The target is DUF1330 domain-containing protein, a bacterial protein whose sequence, possibly one domain of the whole, reads: MSNAYVIGHITVKDADKWSQYREQVPATLEPWGAELLLRANLARVLDGTHAHTDTVVIRFPDLAAANGWHESAAYQALIPLRQSAADIDLLIFQE

The starting binder is a nanobody, numbered here sequentially along its chain: QVQLQESGGGLVQAGGSLRLSCAASGNISSIGIMGWYRQAPGKEREFVAAIFGSGFKTYADSVKGRFTISRDNAKNTVYLQMNSLKPEDTAVYYCASLLDDYWGQGTQVTVSS

Co-folded model of the target and the binder:
Amino acid sequence: MSNAYVIGHITVKDADKWSQYREQVPATLEPWGAELLLRANLARVLDGTHAHTDTVVIRFPDLAAANGWHESAAYQALIPLRQSAADIDLLIFQE
Amino acid sequence: QVQLQESGGGLVQAGGSLRLSCAASGNISSIGIMGWYRQAPGKEREFVAAIFGSGFKTYADSVKGRFTISRDNAKNTVYLQMNSLKPEDTAVYYCASLLDDYWGQGTQVTVSS
Repeated sequence: MSNAYVIGHITVKDADKWSQYREQVPATLEPWGAELLLRANLARVLDGTHAHTDTVVIRFPDLAAANGWHESAAYQALIPLRQSAADIDLLIFQE
Repeated sequence: QVQLQESGGGLVQAGGSLRLSCAASGNISSIGIMGWYRQAPGKEREFVAAIFGSGFKTYADSVKGRFTISRDNAKNTVYLQMNSLKPEDTAVYYCASLLDDYWGQGTQVTVSS
């Protein structure tokens, strides 16, 4: 099975709510075998356009796990907080 | 392992209130996320409210300001206080242990106009 990656490109709107969101996400990831690989700030756009300032990369063991996490009741419960905290593009990529 | 039993549903007029209870058997306090979902006939199950181990609470936009989730750890029970009920709130309400994906059998809430 090929690894899958969830990539989030983030513009924070409310820093306190974003901090609260980030504190809750690890528990939702645990059942799915996920691993946070990267949390970084945009340093420079080399070519093209990119609107967001922050990026996270989370590795999952396969596409089913990544989809399962996103569809999970535990993660879905966080989406209202996430939406009030930030604008986000949240994408799944597969190796 | 964990069994969840909802109670407190029933028939109520619009504008009224109900308090749902969810009693858990087994160890739920350490896992931290309990929630309520609801399902109306012909619709997908939708999120209502959750309470996290930290005490943090989240609500669907459609119920914010009207519903309150709370927890009594000594009684191993989660509550949903539902105020200012609308006919659109009519559904079967399910309690869940969200990290473990354990679900109760549901309790019917019917709001008449």

Every structure and every effect on binding described here is computed; nothing has been measured in the laboratory.

The first step makes two mutations, F56Y in CDR2 and L98F in CDR3. In the starting design, F56 packs against the target's Q20 and L81, while L98 sits on the target's A73 and A74. What F56Y and L98F do to predicted binding is weaken it, so the starting design remains the current lead. Y56 actually touches more of the target, adding Q24 and L78, and F98 keeps both alanines. Elsewhere, though, the binder's Y37 and T58 lose their hydrogen bonds to the backbone of the target's A73 and A77, which may outweigh the gain.

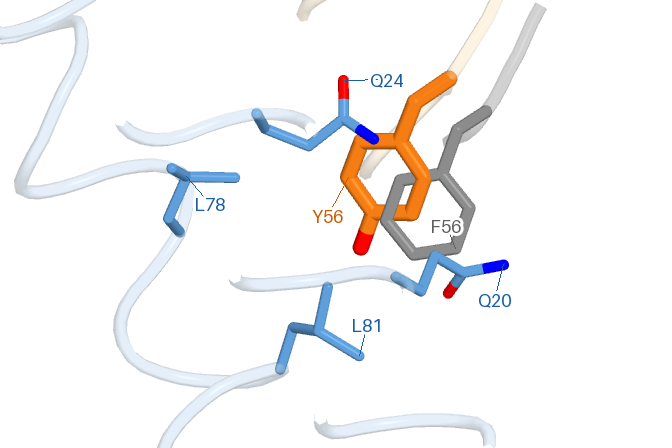
F56Y, with the old side chain in gray, the new one in orange and the target's Q20, Q24, L78 and L81 in blue. The close-ups each come from a single predicted structure, whose polar contacts are dashed; a bond that most other predictions lack is treated as absent in the text.

The second step combines F52Q, F56W and L98D. F52, also in CDR2, packs on the target's Q24 and L78; F56 and L98 have the contacts described above. Carrying F52Q, F56W and L98D, the binder is probably a much weaker one than the current lead, which stays in place. The model cannot place the new side chains reliably, so there are no new contacts to read. One likely problem is D98, which puts a negative charge where a greasy leucine faced two alanines.

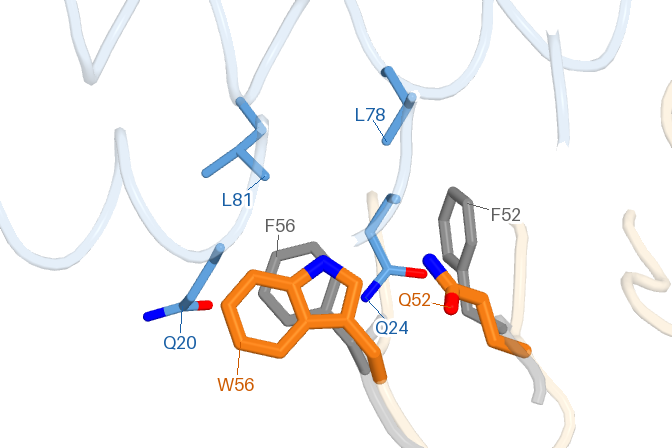
F52Q and F56W, laid onto the earlier design's pose, near the target's Q20, Q24, L78 and L81.

Next come A50L, F52L and F56L, all in CDR2. A50 only grazes the target's A77, whereas F52 and F56 cover Q24, L78, Q20 and L81 between them. Here is the call for A50L, F52L and F56L: predicted binding is sharply down, and the lead does not change. The interface is not modelled with any certainty. Losing both aromatic rings at once probably leaves less flat, greasy surface against the target, though A50L could also contribute.

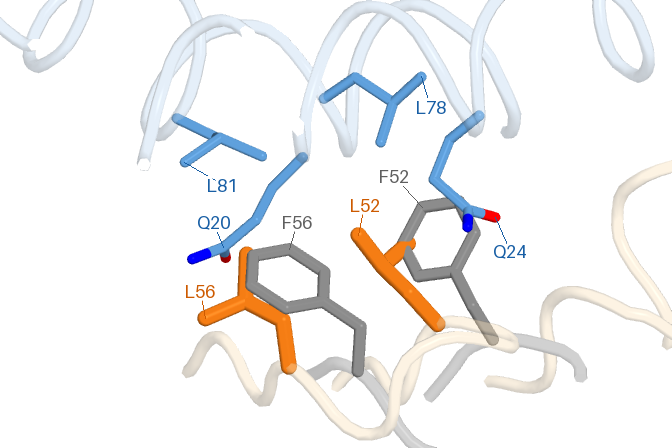
F52L and F56L beside the target's Q20, Q24, L78 and L81.

The fourth step pairs Y59K in CDR2 with L99F in CDR3. Y59 makes only slight contact with the target's P80, while L99 packs on A27. Summary for Y59K and L99F: a large predicted setback, and the current lead is kept. Neither new side chain has a trustworthy position. F99 is bulkier than leucine and may not fit as well beside A27, but K59 also brings a positive charge, and this step cannot separate the two.

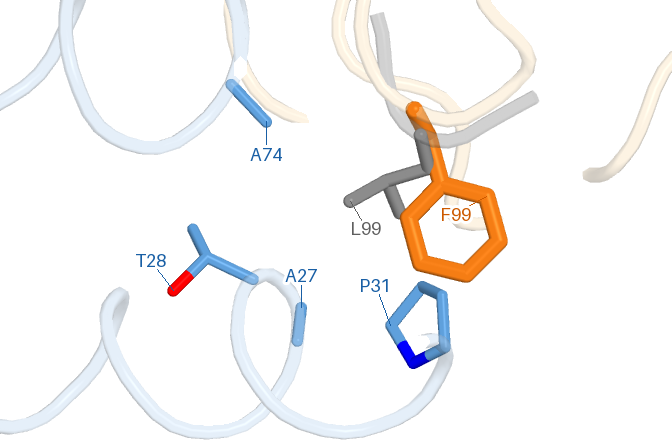
L99F near the target's A27, T28, P31 and A74.

Now T58P, Y59M and L98T are made together. T58 uses its side chain to hydrogen-bond to the backbone of the target's A77, Y59 lies at the edge near P80, and L98 covers A73 and A74. T58P, Y59M and L98T seem to diminish affinity greatly in the prediction, so the lead stands. No dependable contacts emerge for the new residues. T98 is smaller and more polar than leucine, which probably suits the alanine surface less well; the other two mutations may matter too.

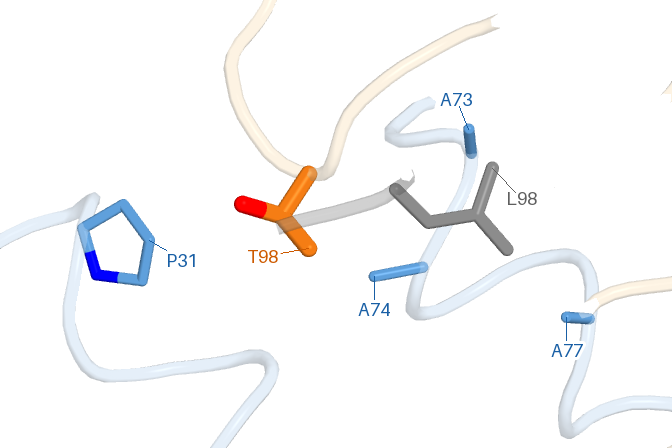
L98T near the target's P31, A73, A74 and A77.

The sixth step tries F52W and L98E. It replaces one aromatic residue with a larger one over the target's Q24 and L78, and changes the leucine that rests on A73 and A74. Quick pass on F52W and L98E: the pair seems to hurt predicted binding badly, and the lead holds. The model does not settle on a clear arrangement. The likelier culprit is E98, whose negative charge has no evident partner among those alanines, but W52 is not tested alone.

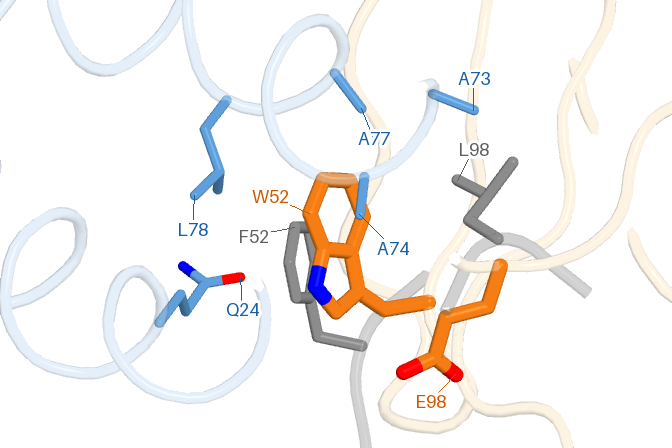
F52W and L98E near the target's Q24, A73, A74, A77 and L78.

The seventh step carries S54N and T58I, both in CDR2. S54 comes only marginally near the target's Q24, and T58 makes its hydrogen bond to the backbone of A77. What S54N and T58I do to predicted binding is leave it about as it is, so the current lead is retained. N54 now hydrogen-bonds to Q24, and I58 trades its predecessor's hydrogen bond for packing on L78. Y37 lets go of A73 and F47 of P80, so gains and losses may roughly cancel.

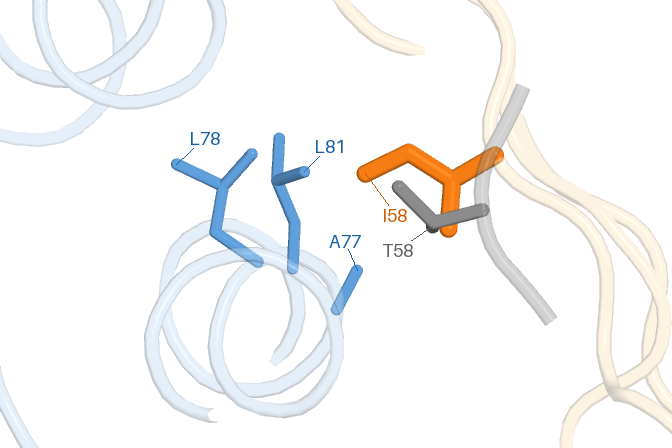
T58I near the target's A77, L78 and L81.

A50T, F52L and F56G follow. As before, A50 is peripheral, F52 lies on the target's Q24 and L78, and F56 lies on Q20 and L81. Carrying A50T, F52L and F56G, the binder is probably far weaker than the current lead, which is unchanged. Its contacts cannot be assigned with confidence. Glycine has no side chain to pack with, and L52 gives up an aromatic ring, so the binder likely loses much of its greasy surface here.

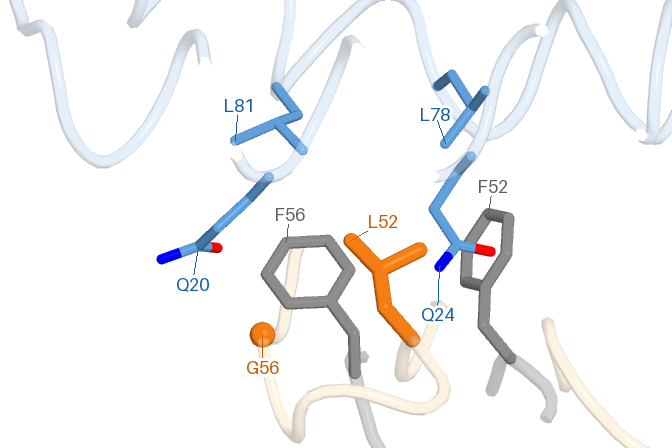
F52L and F56G beside the target's Q20, Q24, L78 and L81.

The ninth step makes two modest-looking changes, I33L in CDR1 and L98V in CDR3. I33 is only loosely in touch with the target's T28, and L98 packs on A73 and A74. Here is the call for I33L and L98V: predicted binding is far down, and the lead stays. With no well-defined pose for either residue, the contacts do not explain so large a drop from two swaps between greasy side chains.

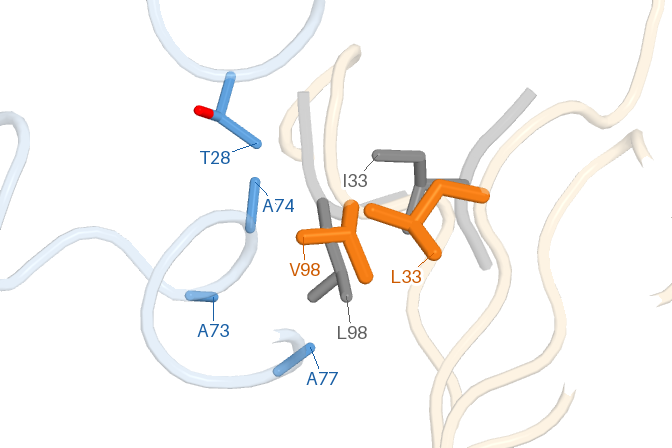
I33L and L98V near the target's T28, A73, A74 and A77.

I33Q, F52W and S54T are tried together next. I33 and S54 are fringe residues, near the target's T28 and Q24 respectively, while F52 packs firmly on Q24 and L78. Summary for I33Q, F52W and S54T: a severe predicted setback, with the lead left in place. The new side chains cannot be located reliably. Q33 puts a polar group where a greasy one was, which may disturb CDR1, but the contacts offer no direct support for that.

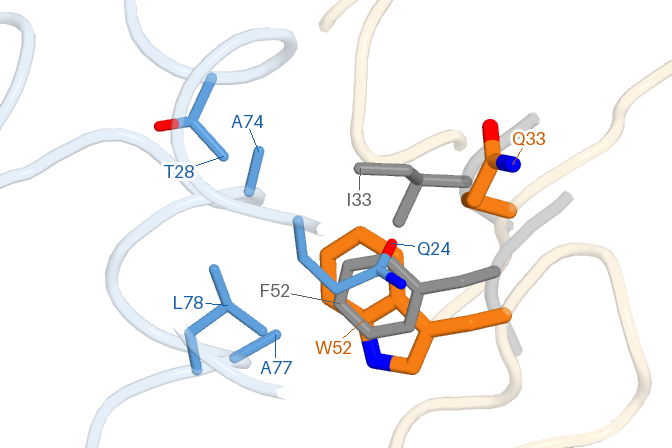
I33Q and F52W near the target's Q24, T28, A74, A77 and L78.

The eleventh step joins I33H to F56L. I33 has its slight contact with the target's T28, and F56 packs on Q20 and L81. I33H and F56L seem to diminish affinity in the prediction, and the lead is not replaced. H33 lies lightly against Q24 and A27, while L56 keeps L81 and exchanges Q20 for Q24. These contacts are not obviously poorer, so they do not explain the loss; the more polar H33 is one possible cause.

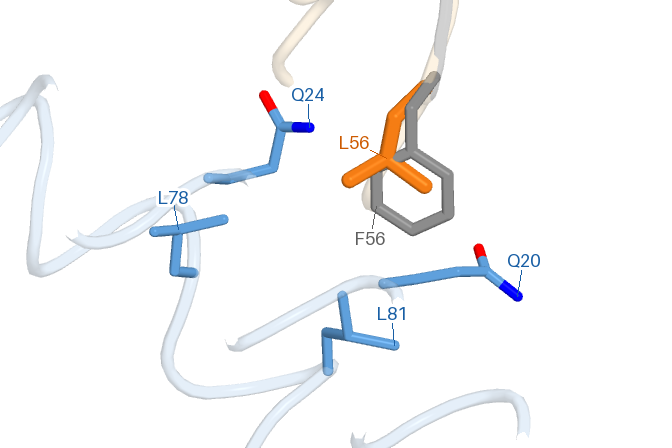
F56L beside the target's Q20, Q24, L78 and L81.

G32F, I33F and S54D form the next set. G32 has no lasting contact with the target, I33 is near T28, and S54 is near Q24. Quick pass on G32F, I33F and S54D: they seem to hurt predicted binding heavily, and the lead remains. The model is unsure where the new residues go. Two large rings side by side in CDR1 may crowd the loop, though D54 also adds a negative charge.

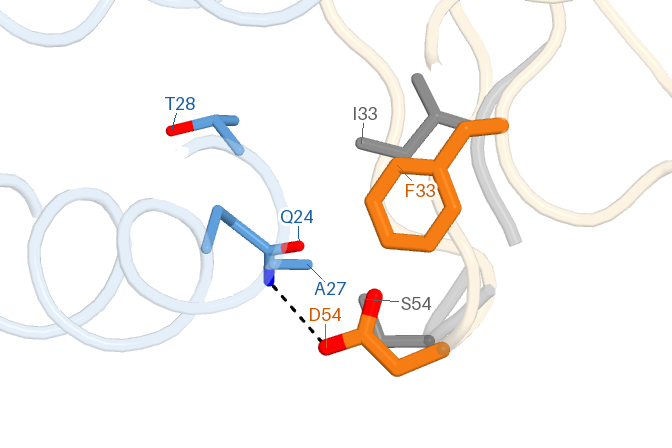
I33F and S54D near the target's Q24, A27 and T28.

Then F52W is paired with T58M. F52 packs on the target's Q24 and L78, and T58 hydrogen-bonds to the backbone of A77. What F52W and T58M do to predicted binding is weaken it, so the lead carries on. W52 keeps both packing contacts and gains a hydrogen bond to the backbone of Q24, while M58 packs on L81. However, the T58 hydrogen bond is gone, Y37 loses A73 and F47 loses P80; the gains may not cover those losses.

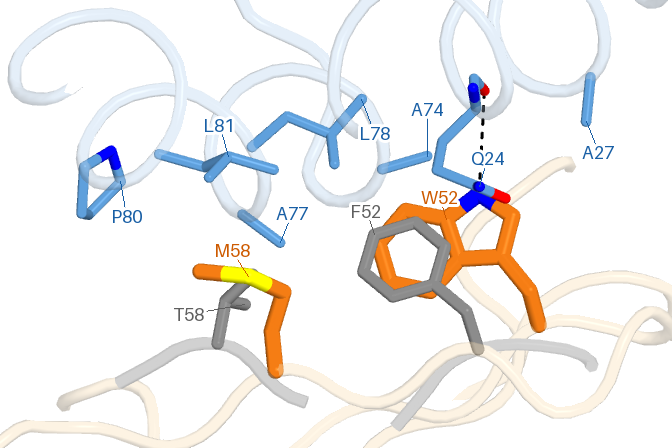
F52W and T58M near the target's Q24, A27, A74, A77, L78, P80 and L81.

The fourteenth step combines F52W with K57I. F52 packs on the target's Q24 and L78, while K57, also in CDR2, has no steady contact. Carrying F52W and K57I, the binder is probably a stronger one than the current lead, and both mutations are carried forward in a new lead. W52 packs on the same two residues, and I57 still touches nothing steadily. The larger aromatic surface of W52 may help, but the contacts do not show which mutation matters.

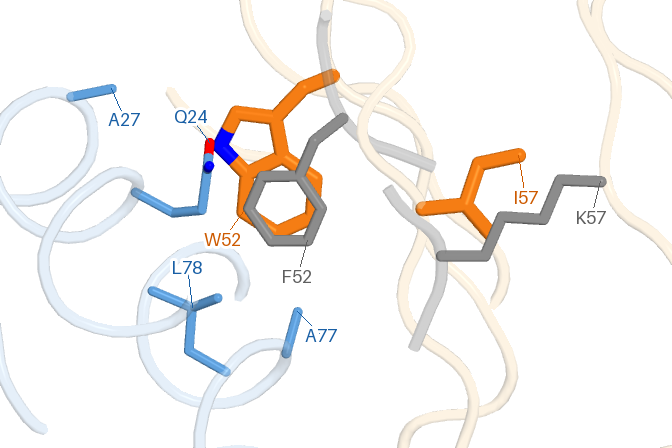
F52W and K57I near the target's Q24, A27, A77 and L78.

Starting from that lead, the next step makes I31L in CDR1 with S54T and F56L in CDR2. I31 has no steady contact, S54 just reaches the target's Q24, and F56 now packs on Q24 and L81. Here is the call for I31L, S54T and F56L: predicted binding is up, and all three join the new lead. L56 keeps both of F56's contacts, while L31 and T54 make none that last. W52 also packs on A77, which may account for part of the gain.

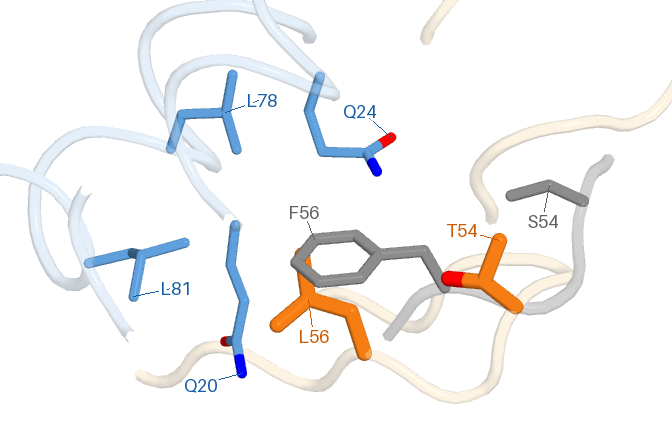
S54T and F56L near the target's Q20, Q24, L78 and L81.

The sixteenth step applies L56V and L98V to this lead. L56 packs on the target's Q24 and L81, and L98 on A73 and A74. Summary for L56V and L98V: a large predicted setback, so the lead is kept. V98 still touches both alanines, but V56 reaches only Q20, and W52 loses its hydrogen bond to Q24. Valine is shorter than leucine, which probably limits what position 56 can cover.

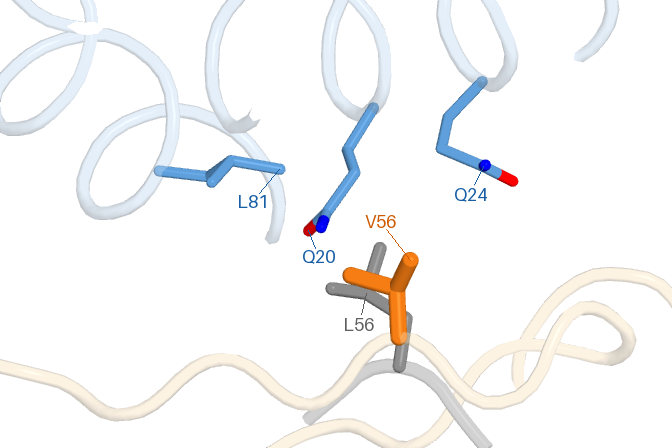
L56V near the target's Q20, Q24 and L81.

The best design is therefore the one from the fifteenth step, carrying I31L, F52W, S54T, F56L and K57I, and it is predicted to bind far better than the starting nanobody: QVQLQESGGGLVQAGGSLRLSCAASGNISSLGIMGWYRQAPGKEREFVAAIWGTGLITYADSVKGRFTISRDNAKNTVYLQMNSLKPEDTAVYYCASLLDDYWGQGTQVTVSS

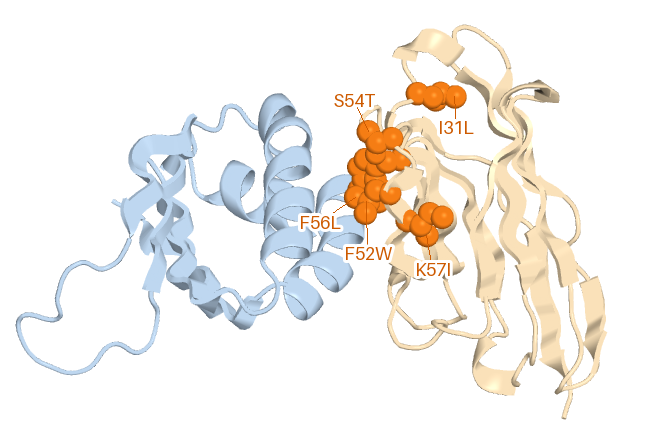
The whole complex, with the target in pale blue, the binder in pale orange and the side chains that differ from the start as orange spheres.

The predictions favor a binder that lays a greasy surface over the target's A73, A74, A77, L78 and L81, with polar contact at Q24. Position 52 appears to want a large aromatic side chain: W52 is in the best design, though it also appears in losing combinations, and every set with leucine or glutamine there does poorly. Position 56 accepts leucine once W52 is present, while valine and glycine fall in sets that fare much worse. Position 98 is best left as leucine, since every set that changes it loses, most clearly those adding a charge; none tests it alone. L99 on A27 also looks worth keeping, on the evidence of one mixed step. T58 offers a useful hydrogen bond to the backbone of A77, yet isoleucine came out about even alongside S54N, so that bond may be replaceable. At position 33, every set replacing isoleucine loses, although its own contact is slight. Y37, F47 and W103 support the modelled interface from the framework but are never mutated, so their importance is inferred from contacts alone.